Nanobody design against an acyl carrier protein

The starting design is a nanobody modelled with its CDR1 and CDR3 loops against a partly helical face of an acyl carrier protein from Sphingomonadales.

Target: MSSDPQTGSVVETSATDTDATLRAILRDVLALDAAKVASFDADTGLFGYLPELDSMAVAGLLTEMEDRLDIIIDDDEVDGEMLETYGALLAFSEAKRGQ

Starting nanobody: DVQLVESGGGLVQAGGSLRVSCAASGRYFSALDIGWFRQAPGKEREFVAAISSRGGSTYYADSVKGRFTISRDSAKNTVYLQMNSLKPEDTAVYYCAAVFLLDGDLITNEDEYDYWGQGTQVTVSS

Co-folded model of the target and the binder:
Amino acid sequence: MSSDPQTGSVVETSATDTDATLRAILRDVLALDAAKVASFDADTGLFGYLPELDSMAVAGLLTEMEDRLDIIIDDDEVDGEMLETYGALLAFSEAKRGQ
Amino acid sequence: DVQLVESGGGLVQAGGSLRVSCAASGRYFSALDIGWFRQAPGKEREFVAAISSRGGSTYYADSVKGRFTISRDSAKNTVYLQMNSLKPEDTAVYYCAAVFLLDGDLITNEDEYDYWGQGTQVTVSS
Repeated sequence: MSSDPQTGSVVETSATDTDATLRAILRDVLALDAAKVASFDADTGLFGYLPELDSMAVAGLLTEMEDRLDIIIDDDEVDGEMLETYGALLAFSEAKRGQ
Repeated sequence: DVQLVESGGGLVQAGGSLRVSCAASGRYFSALDIGWFRQAPGKEREFVAAISSRGGSTYYADSVKGRFTISRDSAKNTVYLQMNSLKPEDTAVYYCAAVFLLDGDLITNEDEYDYWGQGTQVTVSS
């Protein structure tokens, strides 16, 4: 009988679950087409590249991430690096969920 | 959803001092770059001073350097502009402006700021 590695002692929700949720957050907050969000990859530019993610959208995006990913984002964790690319934002989100 | 409210403007004699305040509402105050701009009647709005997000680097227009001091109180979500040795040419409406995560090279450029207060009048009589 194979063991079940999905016991909850290890975060098996992985980039896939966080990835899907984060795409939905970006789509909803920025009113993006689902096809556009589905095309994002790790190098896709966000803040400074994606016109819909301007300074006015930042607080709303972070608030939705906290709510829908069930994480806490401290004010001093917010910087340009975490918001620069989709890959960076996903990595940040995964790190926060693993805590 | 950042809102900015300036206060502390008024009438002051030349050579006097005045402190104006910019209270920011909303979350993530530490990530805001906050600047002061001013506009005298019939003139274009001009940069006065700015304080960068975290780290506290400050920037001043040449016309106010040495006389004005910008500071941040993160416990109160407030930025202050202490204006000393005021001159009649400092008479203007002073605007607080904010933006998330701006490069320091661009902090003096008003077009980069997304959030603006309604302004507070400073009048320096001779």

Numbering is sequential along each chain. In the binder's CDR1, R27 forms a salt bridge with target E66, and Y28 lies against A59, L62, D75 and V78. In CDR2, R54 reaches the backbone of target V78. From CDR3, F100 and L101 meet a largely nonpolar patch, while D114 and Y115 sit by target M56.

Nothing here is measured: all structures and binding effects are computational predictions. Each candidate is made from and compared with the template, the best design so far. Mutations are always in the binder, and the residues they touch are the target's.

Problem. Y28 covers A59 and L62 and hydrogen-bonds to E66, F29's backbone bonds to D75, and D114 bonds to S55. Is Y28I/F29W/D114N predicted to gain or lose affinity?

Solution. It loses predicted affinity and cannot be placed reliably. Isoleucine may cover less surface than the ring, but the three effects are inseparable.

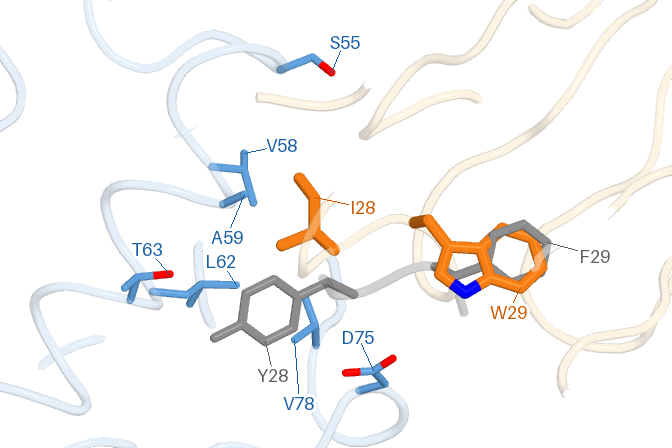
Y28I/F29W laid onto the template's pose near target A59, L62 and D75, with old side chains gray, new ones orange and target residues blue. These views use one predicted model apiece and draw its polar contacts as dashes; the text counts only contacts that most of the models share.

Problem. R27 pairs with E66, and R54 bonds to the V78 backbone. Does R27K/R54N weaken predicted binding?

Solution. Yes, it does, and the pose becomes uncertain. Losing arginine's reach, or the charge at 54, may matter on this acidic target.

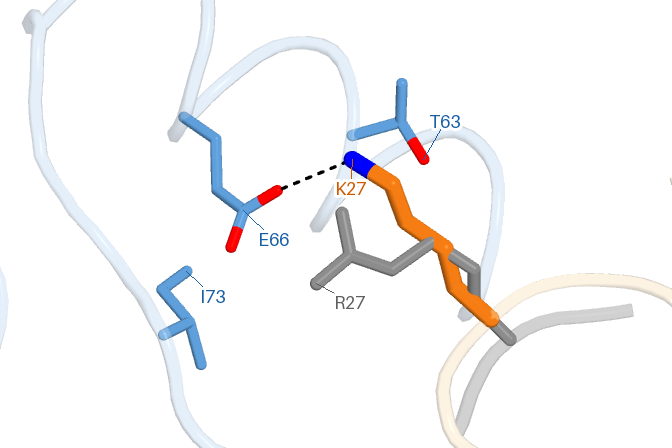
R27K beside target T63, E66 and I73.

Problem. S52 in CDR2 has no steady contact, while L101 touches F47, V78 and D79. Does S52L/L101F compromise predicted recognition?

Solution. No, predicted recognition improves, and this becomes the template. F101 keeps leucine's partners and adds V58, G80 and L83, while L52 stays off the target. The ring probably fills this greasy pocket better, though it is not tested alone.

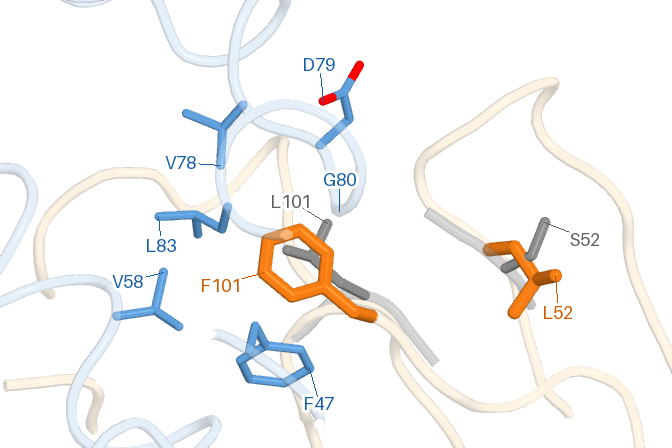
S52L/L101F with target F47, V58, V78 and L83.

Problem. Y28 now touches A59, L62, I73 and D75 and bonds to E66, and L52 touches nothing steadily. In what direction, if any, would Y28F/L52T move predicted binding?

Solution. It stays about level, so the template stands. F28 loses the E66 bond but keeps the other contacts and adds V78, suggesting that the ring matters more than its hydroxyl.

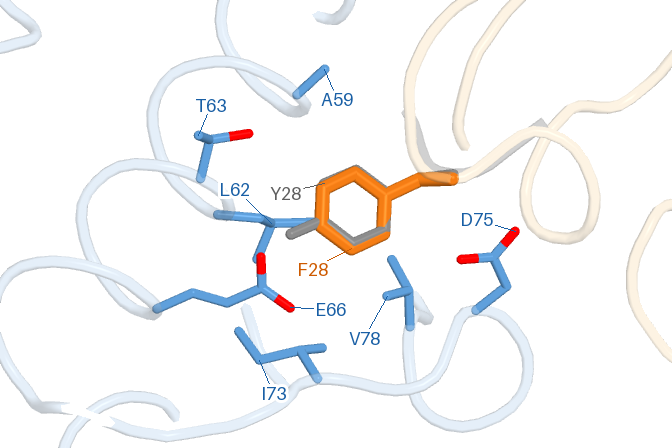
Y28F among target A59, L62, E66 and V78.

Problem. F101 fills the pocket around F47 and V58, and D114 touches S55 and M56. Is F101H/D114Q expected to gain or lose affinity?

Solution. It loses predicted affinity heavily, and no dependable pose emerges. A smaller, polar ring probably suits the pocket poorly, though Q114 may contribute.

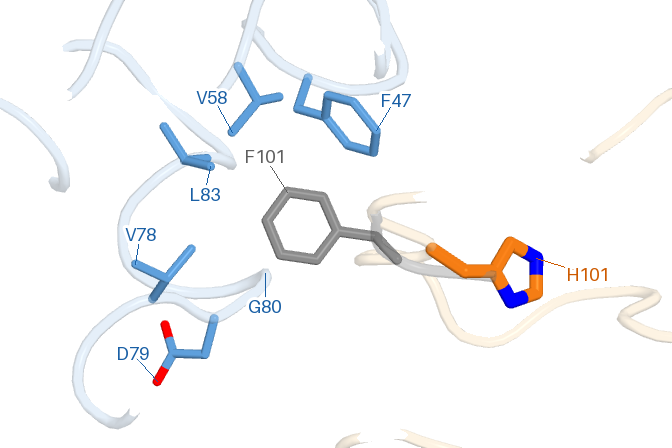
F101H facing target F47, V58 and L83.

Problem. F100 lies over S55, V58 and A59, and D114 bonds to S55. Does F100M/D114S weaken modelled binding?

Solution. Yes, it is modelled as weaker. M100 keeps the backbone bond to S55 but rests only on V58, S114 retains only M56, and Y28 leaves A59. A flexible chain may cover this helix less well than a flat ring.

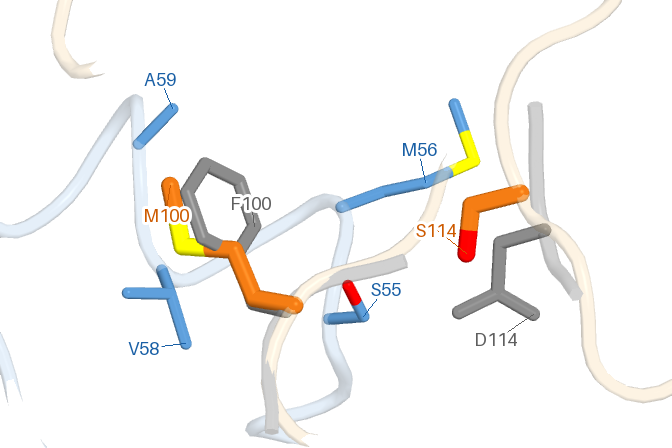
F100M/D114S along target S55, M56, V58 and A59.

Problem. S30 in CDR1 touches D75, and F101 occupies its pocket. Does S30G/F101Y compromise computed recognition?

Solution. Yes, computed recognition suffers severely, and the placement is unreliable. Burying tyrosine's hydroxyl among nonpolar groups is a plausible cost, although glycine also loosens the CDR1 backbone.

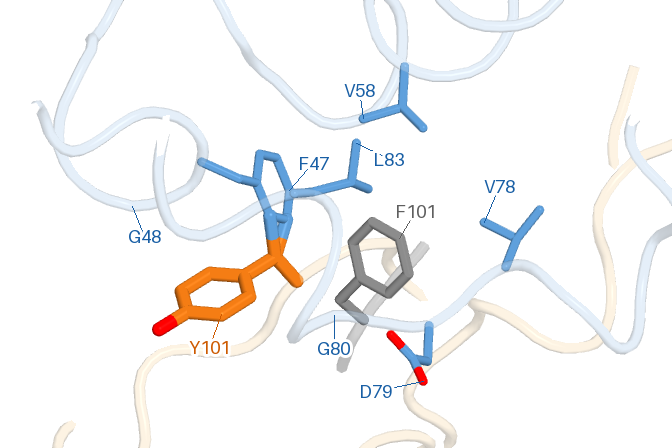
F101Y near target F47, G48, V58 and L83.

Problem. The rings of Y28 and F100 both meet A59, with Y28 extending to L62 and F100 to V58. Which way, if any, would Y28S/F100T move predicted binding?

Solution. Sharply downward, with no trustworthy pose. Small polar side chains presumably leave this hydrophobic surface uncovered.

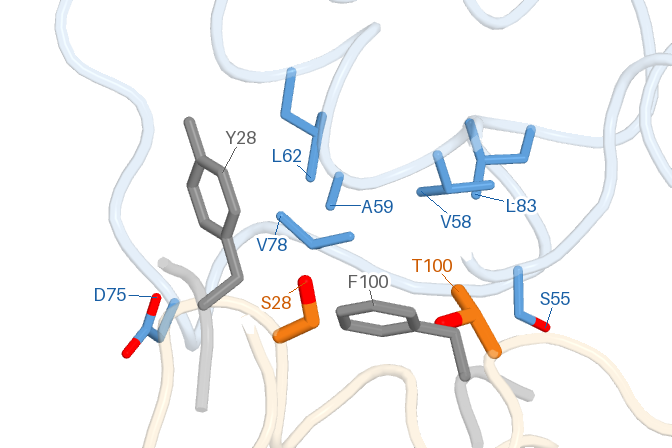
Y28S/F100T near target V58, A59 and L62.

Problem. S30 touches D75 and bonds to it through the backbone, while L52 lacks a steady partner. Is S30G/L52M predicted to gain or lose affinity?

Solution. It gains predicted affinity and becomes the template. G30 keeps only the backbone bond, M52 finds no partner, and Y28 leaves D75, so contacts do not explain the gain. Glycine's success here does point to F101Y as the likelier cause of the earlier loss.

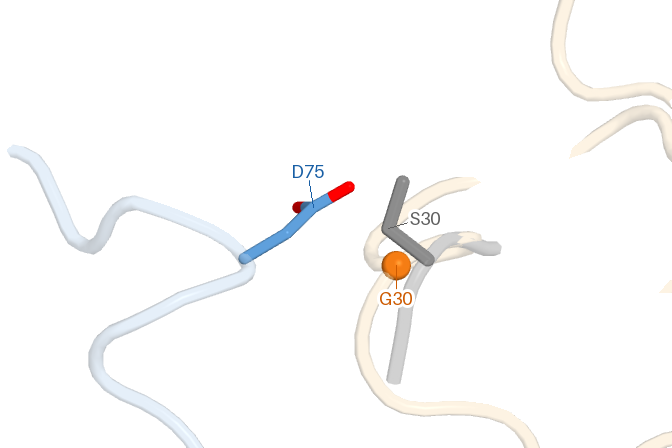
S30G beside target D75.

Problem. Y28 bonds to E66 and the L62 backbone, E110 in CDR3 has no steady contact, and D114 bonds to S55. Does Y28F/E110P/D114A weaken predicted binding?

Solution. No, it strengthens it in the model, and all three mutations carry forward. F28 gives up its hydrogen bonds and adds V78, P110 stays clear, and A114 only grazes S55 and M56. Shedding two negative charges may help against an acidic target, but no mutation is isolated.

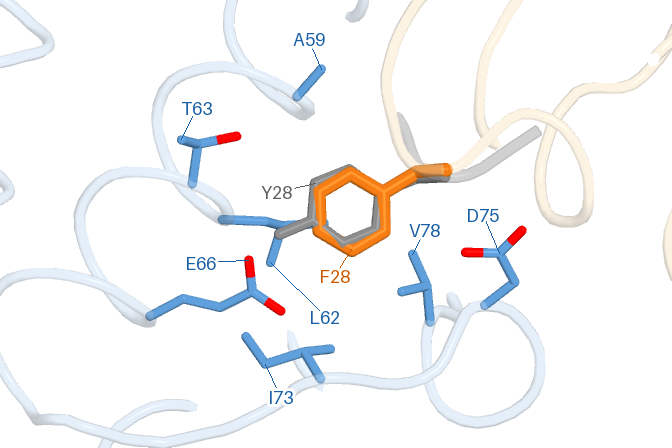
Y28F with target A59, L62, I73 and V78.

Problem. R54 now bonds to the D76 backbone and forms a salt bridge with D79, beside F101's pocket. Does R54P/F101H compromise predicted recognition?

Solution. Yes, predicted recognition falls steeply. P54 merely brushes D79, H101 retains only F47, and F28 slips off A59 and V78, although A114 settles against M56. The lost charge pair and the underfilled pocket probably both count.

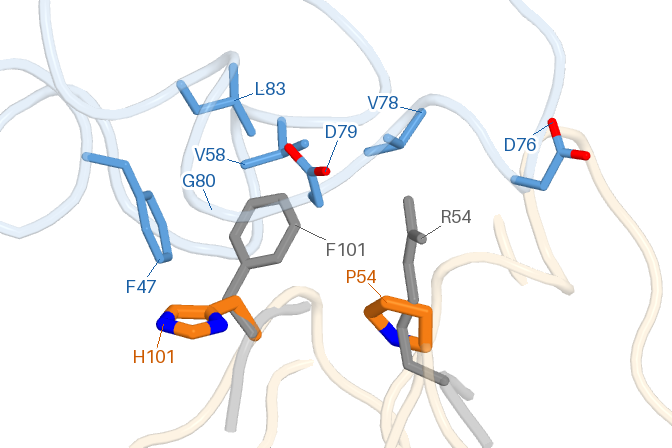
R54P/F101H near target F47, D76, V78 and D79.

Problem. F28 covers A59, L62, I73 and V78, and A31 in CDR1 also touches V78. In what direction, if any, would F28N/A31Y move computed binding?

Solution. Far downward, and the pose is unresolved. Asparagine likely matches the greasy patch badly, and tyrosine may be too bulky for alanine's place.

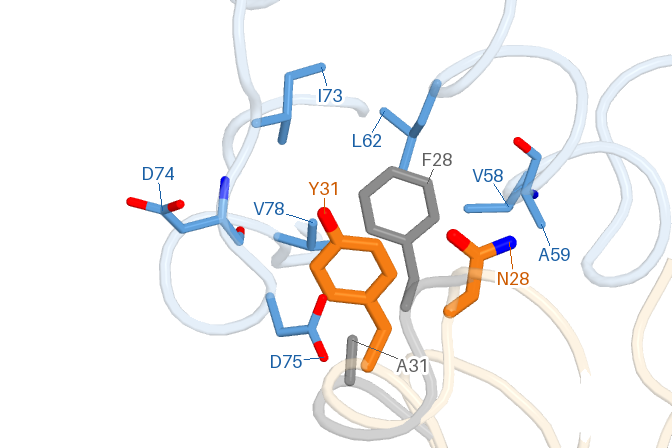
F28N/A31Y laid onto the template's pose near target L62, I73 and V78.

Problem. V99 in CDR3 skims S55, and F100 spans S55, V58 and A59. Is V99T/F100V expected to gain or lose affinity?

Solution. It loses a great deal of predicted affinity. T99 gains a hydrogen bond to S55, F28 picks up D75 and A114 meets M56, but V100 and F28 both lose A59. The additions apparently cannot replace the ring's coverage.

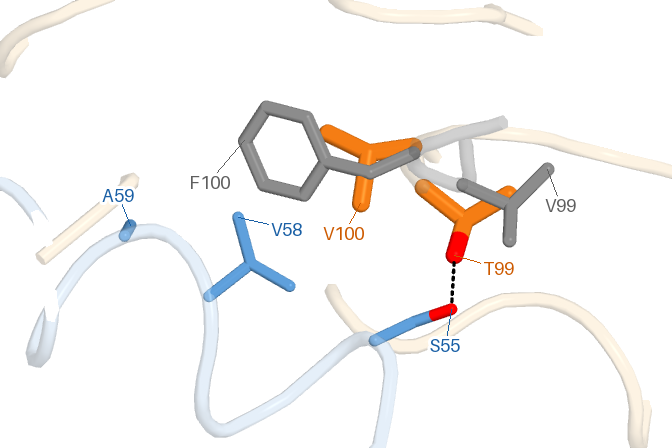
V99T/F100V by target S55, V58 and A59.

Problem. A31 rests against V78, and F100 against the helix bearing V58. Does A31P/F100S weaken modelled binding?

Solution. Yes, modelled binding is much weaker, with no credible placement. Serine removes another large nonpolar contact, and proline may distort CDR1.

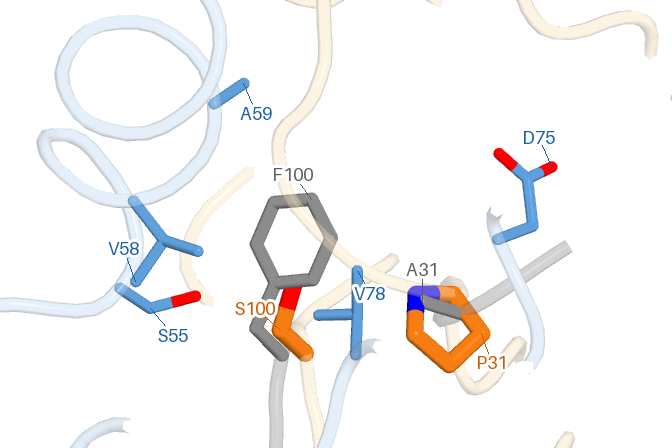
A31P/F100S laid onto the template's pose near target V58, A59 and V78.

Problem. F28 and F101 flank V78, while Y115 touches M56 and bonds to the S55 and M56 backbone. Does F28S/F101T/Y115F compromise predicted recognition?

Solution. Yes, predicted recognition drops greatly, and the model settles on no firm pose. Losing two interface rings could suffice, so little can be inferred about Y115F.

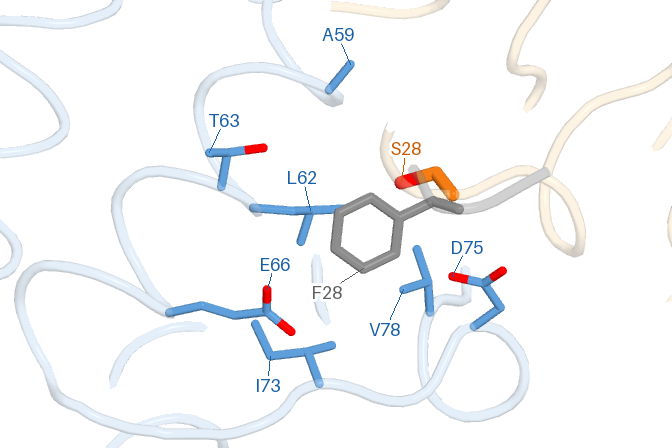
F28S among target A59, L62, I73 and V78.

Problem. R27 pairs with E66, and A114 lightly touches S55 and M56. Which way, if any, would R27K/A114W move predicted binding?

Solution. Downward. K27 keeps the salt bridge and W114 contacts target D54, S55 and M56, but F28 loses V78 and Y115 loses its bond to M56. The bulky tryptophan may shift the binder, though lysine cannot be cleared.

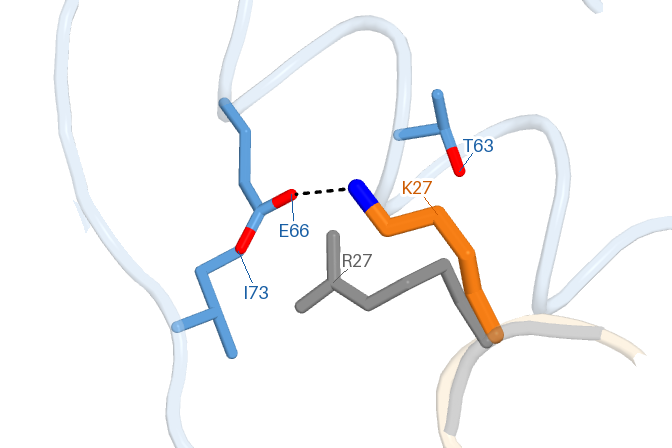
R27K near target T63, E66 and I73.

Problem. F29 in CDR1 only brushes D75, and N109 in CDR3 has no steady contact. Is F29N/N109D predicted to gain or lose affinity?

Solution. It gains predicted affinity and becomes the template. N29 still just brushes D75, D109 finds no partner, and Y115 loses its bond to M56. The contacts leave the gain unexplained.

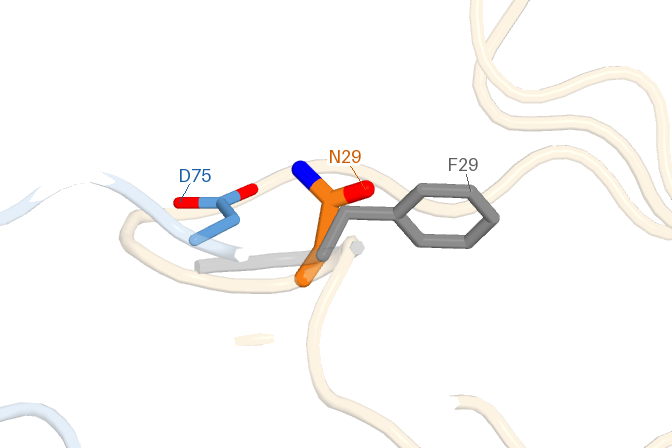
F29N beside target D75.

This last template is the best design overall. It carries Y28F/F29N/S30G/S52M/L101F/N109D/E110P/D114A, has a confidently modelled interface, and is predicted to bind far better than the start.

Final nanobody: DVQLVESGGGLVQAGGSLRVSCAASGRFNGALDIGWFRQAPGKEREFVAAIMSRGGSTYYADSVKGRFTISRDSAKNTVYLQMNSLKPEDTAVYYCAAVFFLDGDLITDPDEYAYWGQGTQVTVSS

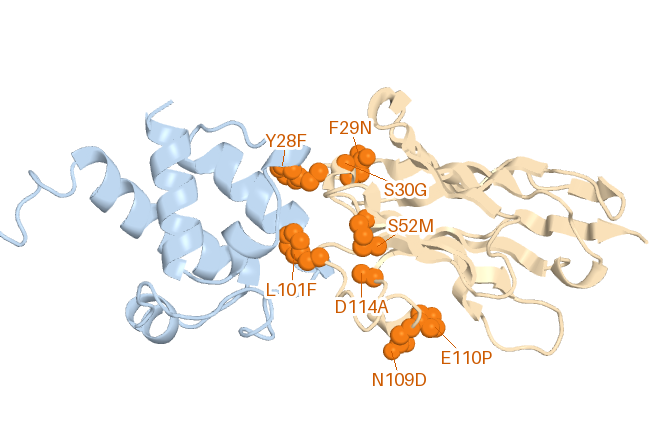
The final complex, with the target pale blue, the binder pale orange and side chains changed from the start as orange spheres.

For this target, the predictions favor three aromatic side chains on the binder. Position 28 takes phenylalanine or tyrosine against target A59, L62, I73 and V78. F100 covers target S55, V58 and A59, and F101 fills the pocket of F47, V58, V78 and L83. Around them, the favored design keeps R27 and R54 opposite target E66 and D79, small residues at 30 and 31 beside D75 and V78, and Y115 against M56.

The predictions argue against smaller or nonaromatic replacements at 28 and 100, polar groups at 101, and probably great bulk at 31 or 114. Hydrogen bonds from the side chains at 28 and 114 appear dispensable. Because every candidate combines mutations, these preferences remain inferences.